# Fitting a nanobody to a helical face of kinesin light chain

The target is a kinesin light chain from *Rotaria magnacalcarata*, possibly just one domain of the protein.

Target sequence: MLNKCLETQKRSLPDDHPSLVATYSHITLGLSKLHRYSEAFDIGMKALDIATKQLGDEHEQTCYLRAMLKLIADQMELH

The site is a helical surface where hydrophobic side chains, including F41, M45, L48 and L69, lie among charged ones such as D42, K46, D49 and K53. The binder is a 113-residue nanobody, numbered sequentially along its chain.

Starting design: QVQLQESGGGLVQPGGSLRLSCAASGTIFSIRIMGWYRQAPGKERELVASITSSGDTIYAESVEGRFTISRDNVKNTLYLQMNSLKPEDTAMYYCRDISSDSWGQGTQVTVSS

Structure prediction before any mutation:
Amino acid sequence: MLNKCLETQKRSLPDDHPSLVATYSHITLGLSKLHRYSEAFDIGMKALDIATKQLGDEHEQTCYLRAMLKLIADQMELH
Amino acid sequence: QVQLQESGGGLVQPGGSLRLSCAASGTIFSIRIMGWYRQAPGKERELVASITSSGDTIYAESVEGRFTISRDNVKNTLYLQMNSLKPEDTAMYYCRDISSDSWGQGTQVTVSS
């Protein structure tokens, strides 16, 4: 379901559209809960990059993504 | 449609250094999230280092302090400087555009004991 939604949004929106932040965030969390950390990291990095560019470093959503990526990175032994 | 070509792999003695390069084309390189991955025989491919479009870096714990990822947005090239190489660093190394999930062909790094 979430992957299908992502494909539809990508076809209709620029790669850096802010609405992709929410979609990517939900996919990131879902993959993390499934212990699919490498996949979660990839999608989370996309979300963080868009959020940083479109919303700024101090925005609530950007901060949330950064914290979530930190937890995922810890599971993957990344620094 | 992204094209990635790695180079710079080879055979090196433990403690030695190598610099890997990845030339990118068919994309606006400066906006891409890039990474280096490696795969040893019989093992899963793992992230070695990544770099965001703004230059923020993340490293695997096993290579932190020894490897340095960097990018040159004028030359559209991603680099991995590998110092203090160990036999356990032996693997096929892949350049990846994480943004588009595009992979290079890989370059072999072999650290002989």

At the outset, binder I33 in CDR1 rests against target M45, K46 and D49. In CDR2, S53 hydrogen-bonds to target D49 and K53, while I58 contacts target F41 and L78. CDR3 contributes a salt bridge from R96 to target D42. All structures and binding outcomes here are computer predictions, not measurements.

## 1. S50H

S50H, in CDR2, is predicted to impair binding relative to the starting design. The serine only grazes target F41 and M45, and with histidine the complex cannot be placed reliably. There may be too little room for a ring, though no dependable contacts are available to confirm that.

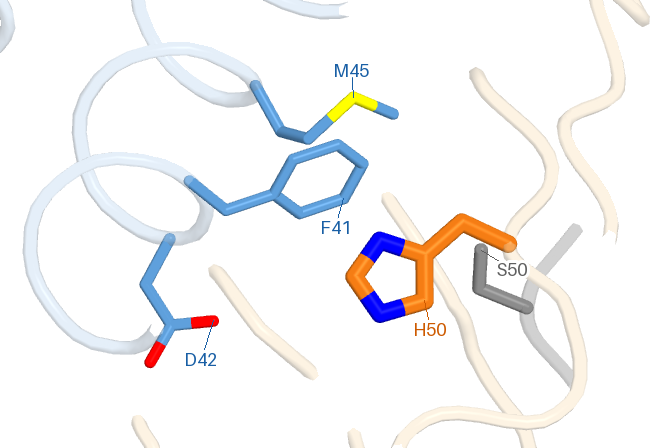
S50H beside target F41, D42 and M45, with the old side chain gray, the new one orange and target residues blue. Each close-up shows one of several predicted models, with close polar atoms joined by dashes; some don't hold up in repeat predictions, and the text doesn't count them.

## 2. I33W

The CDR1 mutation I33W gives a predicted loss. Isoleucine lies against target M45, K46 and D49, whereas the tryptophan version finds no convincing binding arrangement. The indole is plausibly too bulky for this spot, and the starting design remains the current lead.

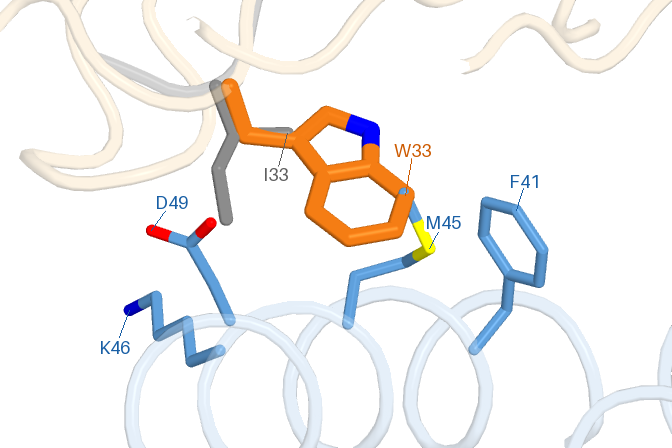
I33W laid onto the earlier design's pose, with target F41, M45, K46 and D49.

## 3. I98G + S99T

With I98G + S99T in CDR3, predicted affinity increases greatly. The old residues brush target K46, and I98 also D42, but neither replacement holds a steady contact. Elsewhere, binder S50 settles against target M45 and binder T52 against target L48. Framework E61 leaves the like-charged target E77, although framework E46 approaches it.

The benefit may come indirectly from better seating of CDR2, and it cannot be assigned to either mutation. This candidate becomes the current lead.

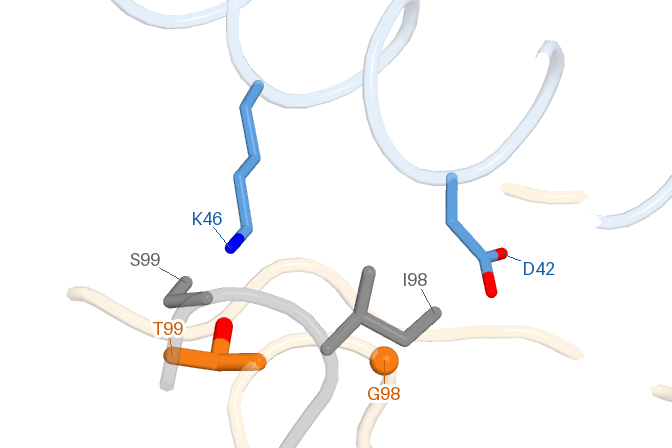
I98G + S99T near target D42 and K46.

## 4. I28D + D56A

I28D + D56A brings a predicted gain. Position 28, in CDR1, has no lasting target contact before or after. In CDR2, alanine keeps the aspartate's packing on target L48, gives up a hydrogen bond to target T52 and a salt bridge to target R66, and removes a charge close to target D57. Binder S54 gains a hydrogen bond to target D49.

Relief of repulsion may outweigh the lost bonds, though D56A is not tested alone. Both mutations join the current lead.

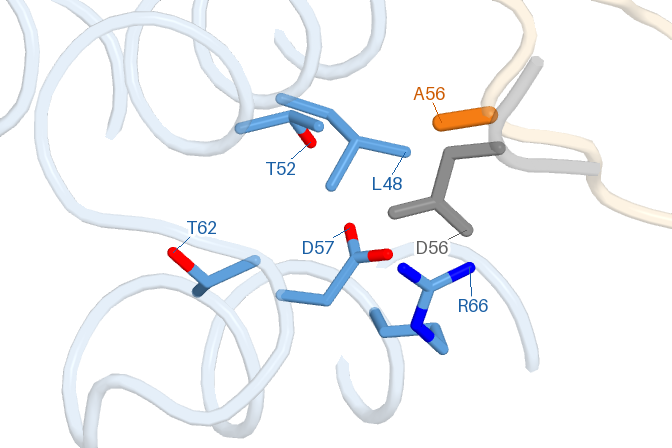
D56A among target L48, T52, D57, T62 and R66.

## 5. I51G + S54L

Predicted affinity decreases sharply with I51G + S54L, both in CDR2. Position 51 is marginal to target M45 either way. Leucine at 54 packs against target D49 and K53 and keeps the backbone hydrogen bond to D49, but cannot make the one from the serine hydroxyl. Binder S53 also loses its bond to target K53. A weaker polar network or a glycine-loosened loop could be responsible.

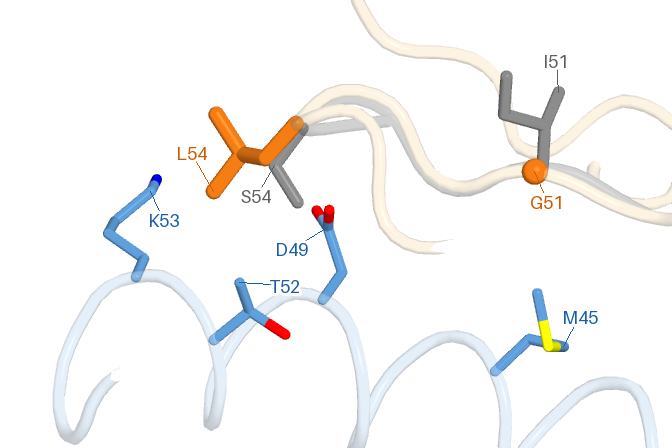
I51G + S54L with target M45, D49, T52 and K53.

## 6. S50T + I58V

The conservative CDR2 pair S50T + I58V is predicted to impair binding. Threonine retains the serine's contacts with target F41 and M45. Valine, one carbon shorter than isoleucine, still reaches target F41, M45 and L69 but no longer L48 or R66. Thinner packing at 58 is a likely cause, although crowding at 50 could contribute.

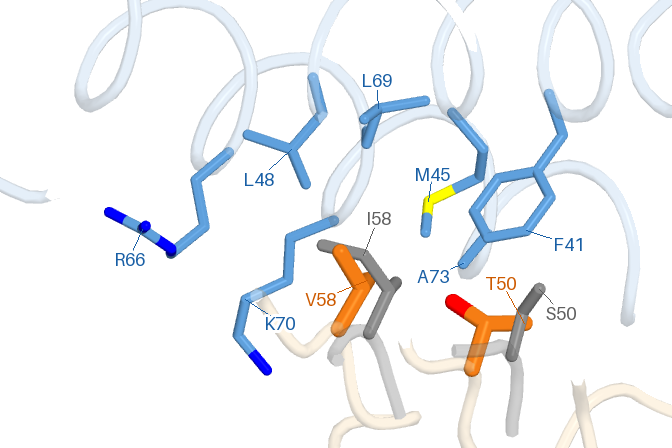
S50T + I58V against target F41, M45, L48, R66 and L69.

## 7. S30R + I33S

In CDR1, S30R + I33S produces a predicted loss. Neither residue at position 30 engages the target steadily. Serine at 33 only skims target M45, where isoleucine covers both M45 and K46. New contacts from binder T52 and A56 apparently do not make up for that missing hydrophobic surface.

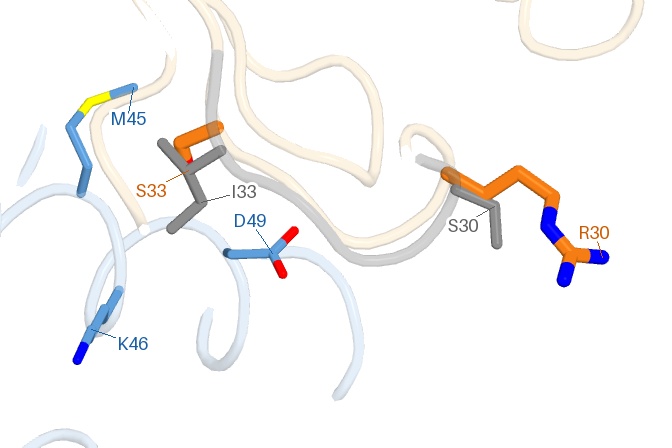
S30R + I33S with target M45, K46 and D49.

## 8. S53D + G98P

A large predicted loss follows S53D + G98P. In CDR2, the serine's hydrogen bonds to target D49 and K53 give way to a carboxylate beside D49, which should be repulsive. In CDR3, proline loses the glycine's faint contact with target D42 and restricts the backbone. Packing by binder I33, S50 and T52 also thins, so the charge clash may be only part of the cost.

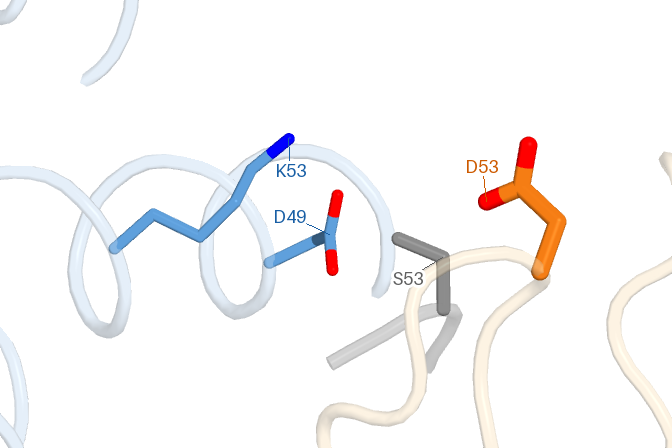
S53D next to target D49 and K53.

## 9. I33D + T57A

Predicted affinity decreases for I33D + T57A. Aspartate keeps only a light touch on target M45 and K46, with no salt bridge to the lysine. In CDR2, position 57 goes from brushing target R66 to making a backbone hydrogen bond with it, while binder S53 loses its bond to target K53. Here too, the isoleucine's packing seems hard to replace.

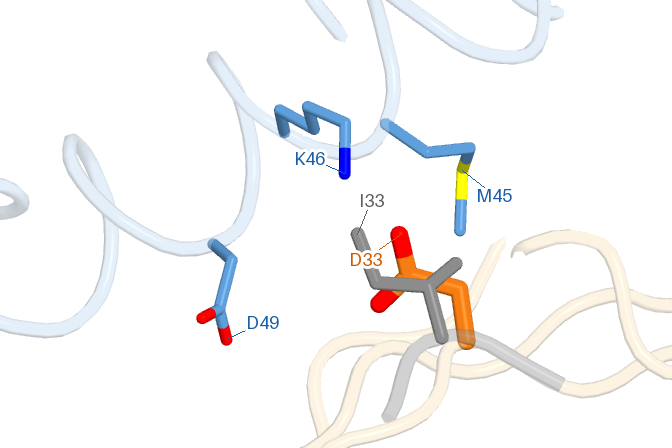
I33D near target M45, K46 and D49.

## 10. I33R + S54Y

I33R + S54Y is predicted to impair binding severely. Arginine contacts target M45, K46 and now D49, but puts a positive charge beside K46. Tyrosine at 54 packs on target T52 and K53 and hydrogen-bonds to K53, while the serine's side-chain bond to target D49 disappears, as does the bond from binder S53 to K53. Repulsion and rearranged hydrogen bonds probably outweigh the added surface.

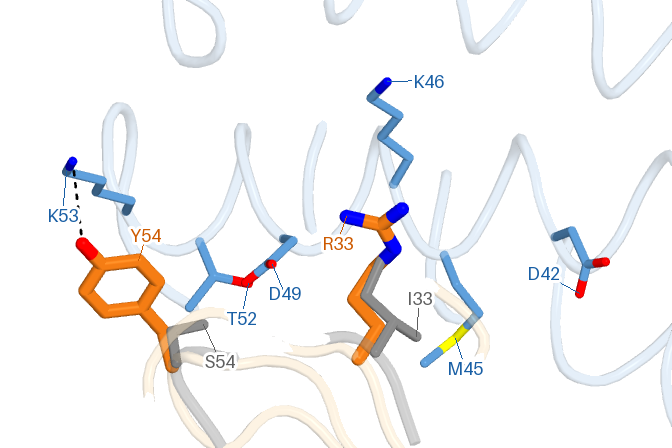
I33R + S54Y with target M45, K46, D49, T52 and K53.

## 11. A56F + R96Y

For A56F + R96Y, the result is a large predicted loss. Phenylalanine extends the packing at 56 from target L48 to M45 and L69, but tyrosine in CDR3 abandons the salt bridge to target D42 and makes no stable contact. The nanobody shifts, and binder S50 leaves target F41 and M45. Either the new bulk or the missing charge pair could be displacing it.

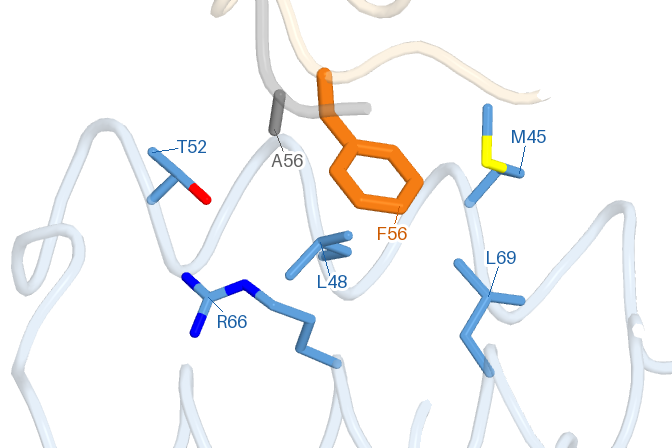
A56F among target M45, L48, T52, R66 and L69.

## 12. S53F + R96Y

Predicted affinity decreases steeply with S53F + R96Y. Phenylalanine has no hydroxyl to bond with target D49 and K53, and it scarcely reaches D49. The salt bridge to target D42 is again gone. Both candidates carrying R96Y fare poorly, which suggests the arginine matters, but each includes a second mutation that could be damaging on its own.

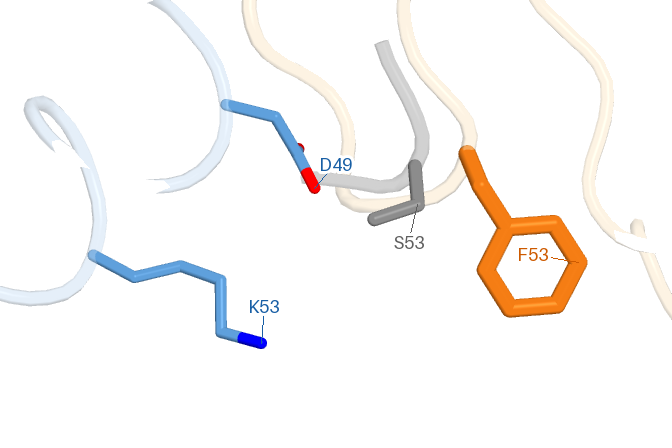
S53F beside target D49 and K53.

## 13. Y59L

Y59L, in CDR2, leaves predicted binding essentially unchanged. Tyrosine just brushes target K70 and leucine has no persistent contact, so the ring seems to contribute little here. The current lead keeps Y59.

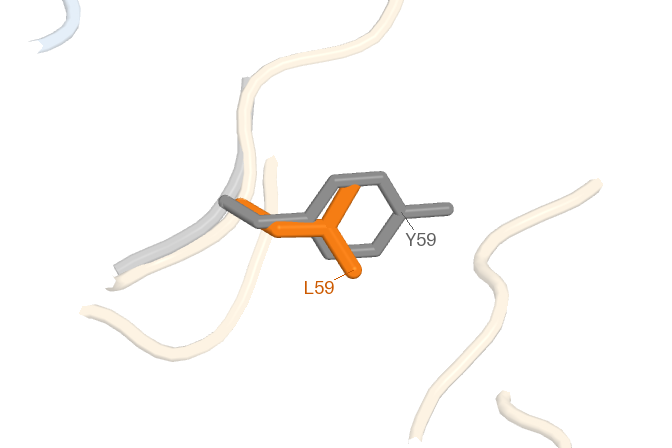
Y59L, with no target residue close enough to be drawn.

## 14. I33T + Y59R

The pair I33T + Y59R gives a large predicted loss. Threonine is branched like isoleucine but smaller and more polar, and it holds target M45 while losing K46. Arginine at 59 stays as peripheral to target K70 as tyrosine is. Reduced packing at 33 fits the earlier results, but these modest contact changes do not account for the size of the drop.

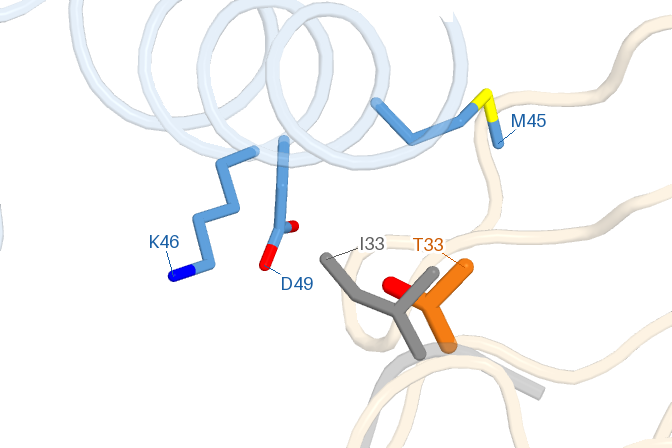
I33T against target M45, K46 and D49.

## 15. I58Y

I58Y is predicted to impair binding substantially. Tyrosine keeps target F41, M45 and L69 but trades L48 and R66 for K70 and A73. Binder I33 comes away from target K46 and binder T52 from target L48, even as framework E61 gains a salt bridge to target K70. The ring appears to unseat its neighbors. Together with the valine candidate, this suggests that position 58 is sensitive to size and shape.

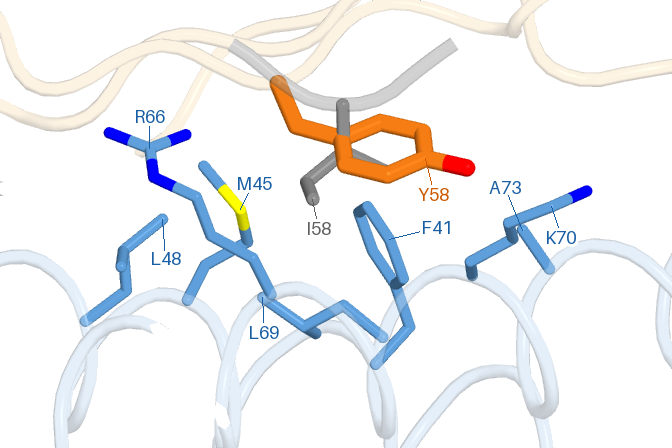
I58Y among target F41, M45, L48, R66, L69, K70 and A73.

## 16. G98L

With G98L in CDR3, predicted affinity increases. Glycine hardly reaches target D42, whereas leucine packs against target F41 and M45. Binder I33 regains target D49, and framework E61 and S62 make backbone hydrogen bonds to target E77, although binder S54 loses its bonds to D49.

The likely benefit is fuller coverage of the hydrophobic patch. The starting isoleucine does not make this contact, so branching or the surrounding mutations may matter. G98L is carried forward.

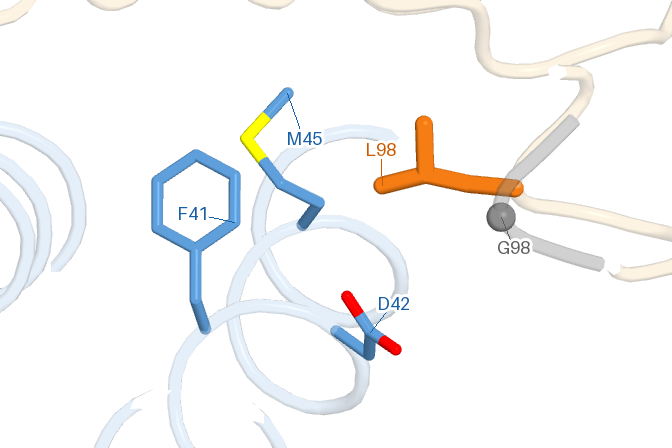
G98L with target F41, D42 and M45.

## The final design

The best design overall is candidate 16, which differs from the start by I28D + D56A + I98L + S99T. It shows a large predicted gain over the starting design, and its interface is modelled with confidence.

Final sequence: QVQLQESGGGLVQPGGSLRLSCAASGTDFSIRIMGWYRQAPGKERELVASITSSGATIYAESVEGRFTISRDNVKNTLYLQMNSLKPEDTAMYYCRDLTSDSWGQGTQVTVSS

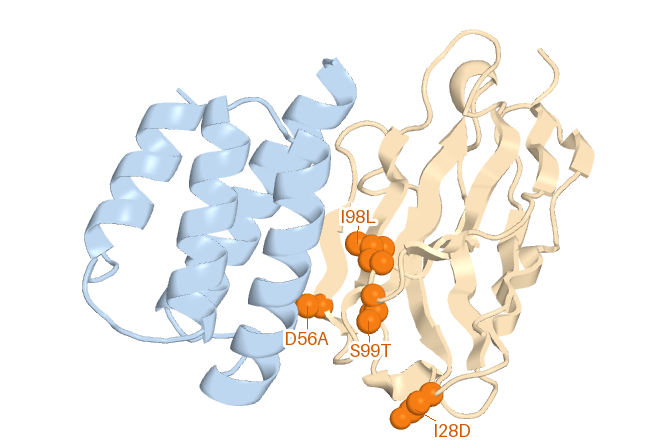
The whole final complex, with the target pale blue, the binder pale orange and side chains that differ from the start as orange spheres.

## What this target wants

The predictions favor close-fitting aliphatic side chains around target F41 and M45: isoleucine at binder 33 and 58, leucine at 98, and a small serine at 50. Framework L47 adds to the packing on F41, while binder T52 and A56 cover target L48.

Around that core, they favor retaining binder S53 for hydrogen bonds to target D49 and K53, and R96 for its salt bridge to target D42, although neither is mutated alone. Framework S62 and E64 complete the edge by bonding to target E77 and K70, respectively. Binder position 59 tolerates leucine as well as tyrosine.

The clearest things to avoid are aromatic rings at binder 33, 50 and 58. Paired mutations also argue against small polar or charged residues at 33, a shorter side chain at 58, and like charges facing target D49 or K46. Extra contacts do not appear to help when they come at the expense of the neighboring residues' fit.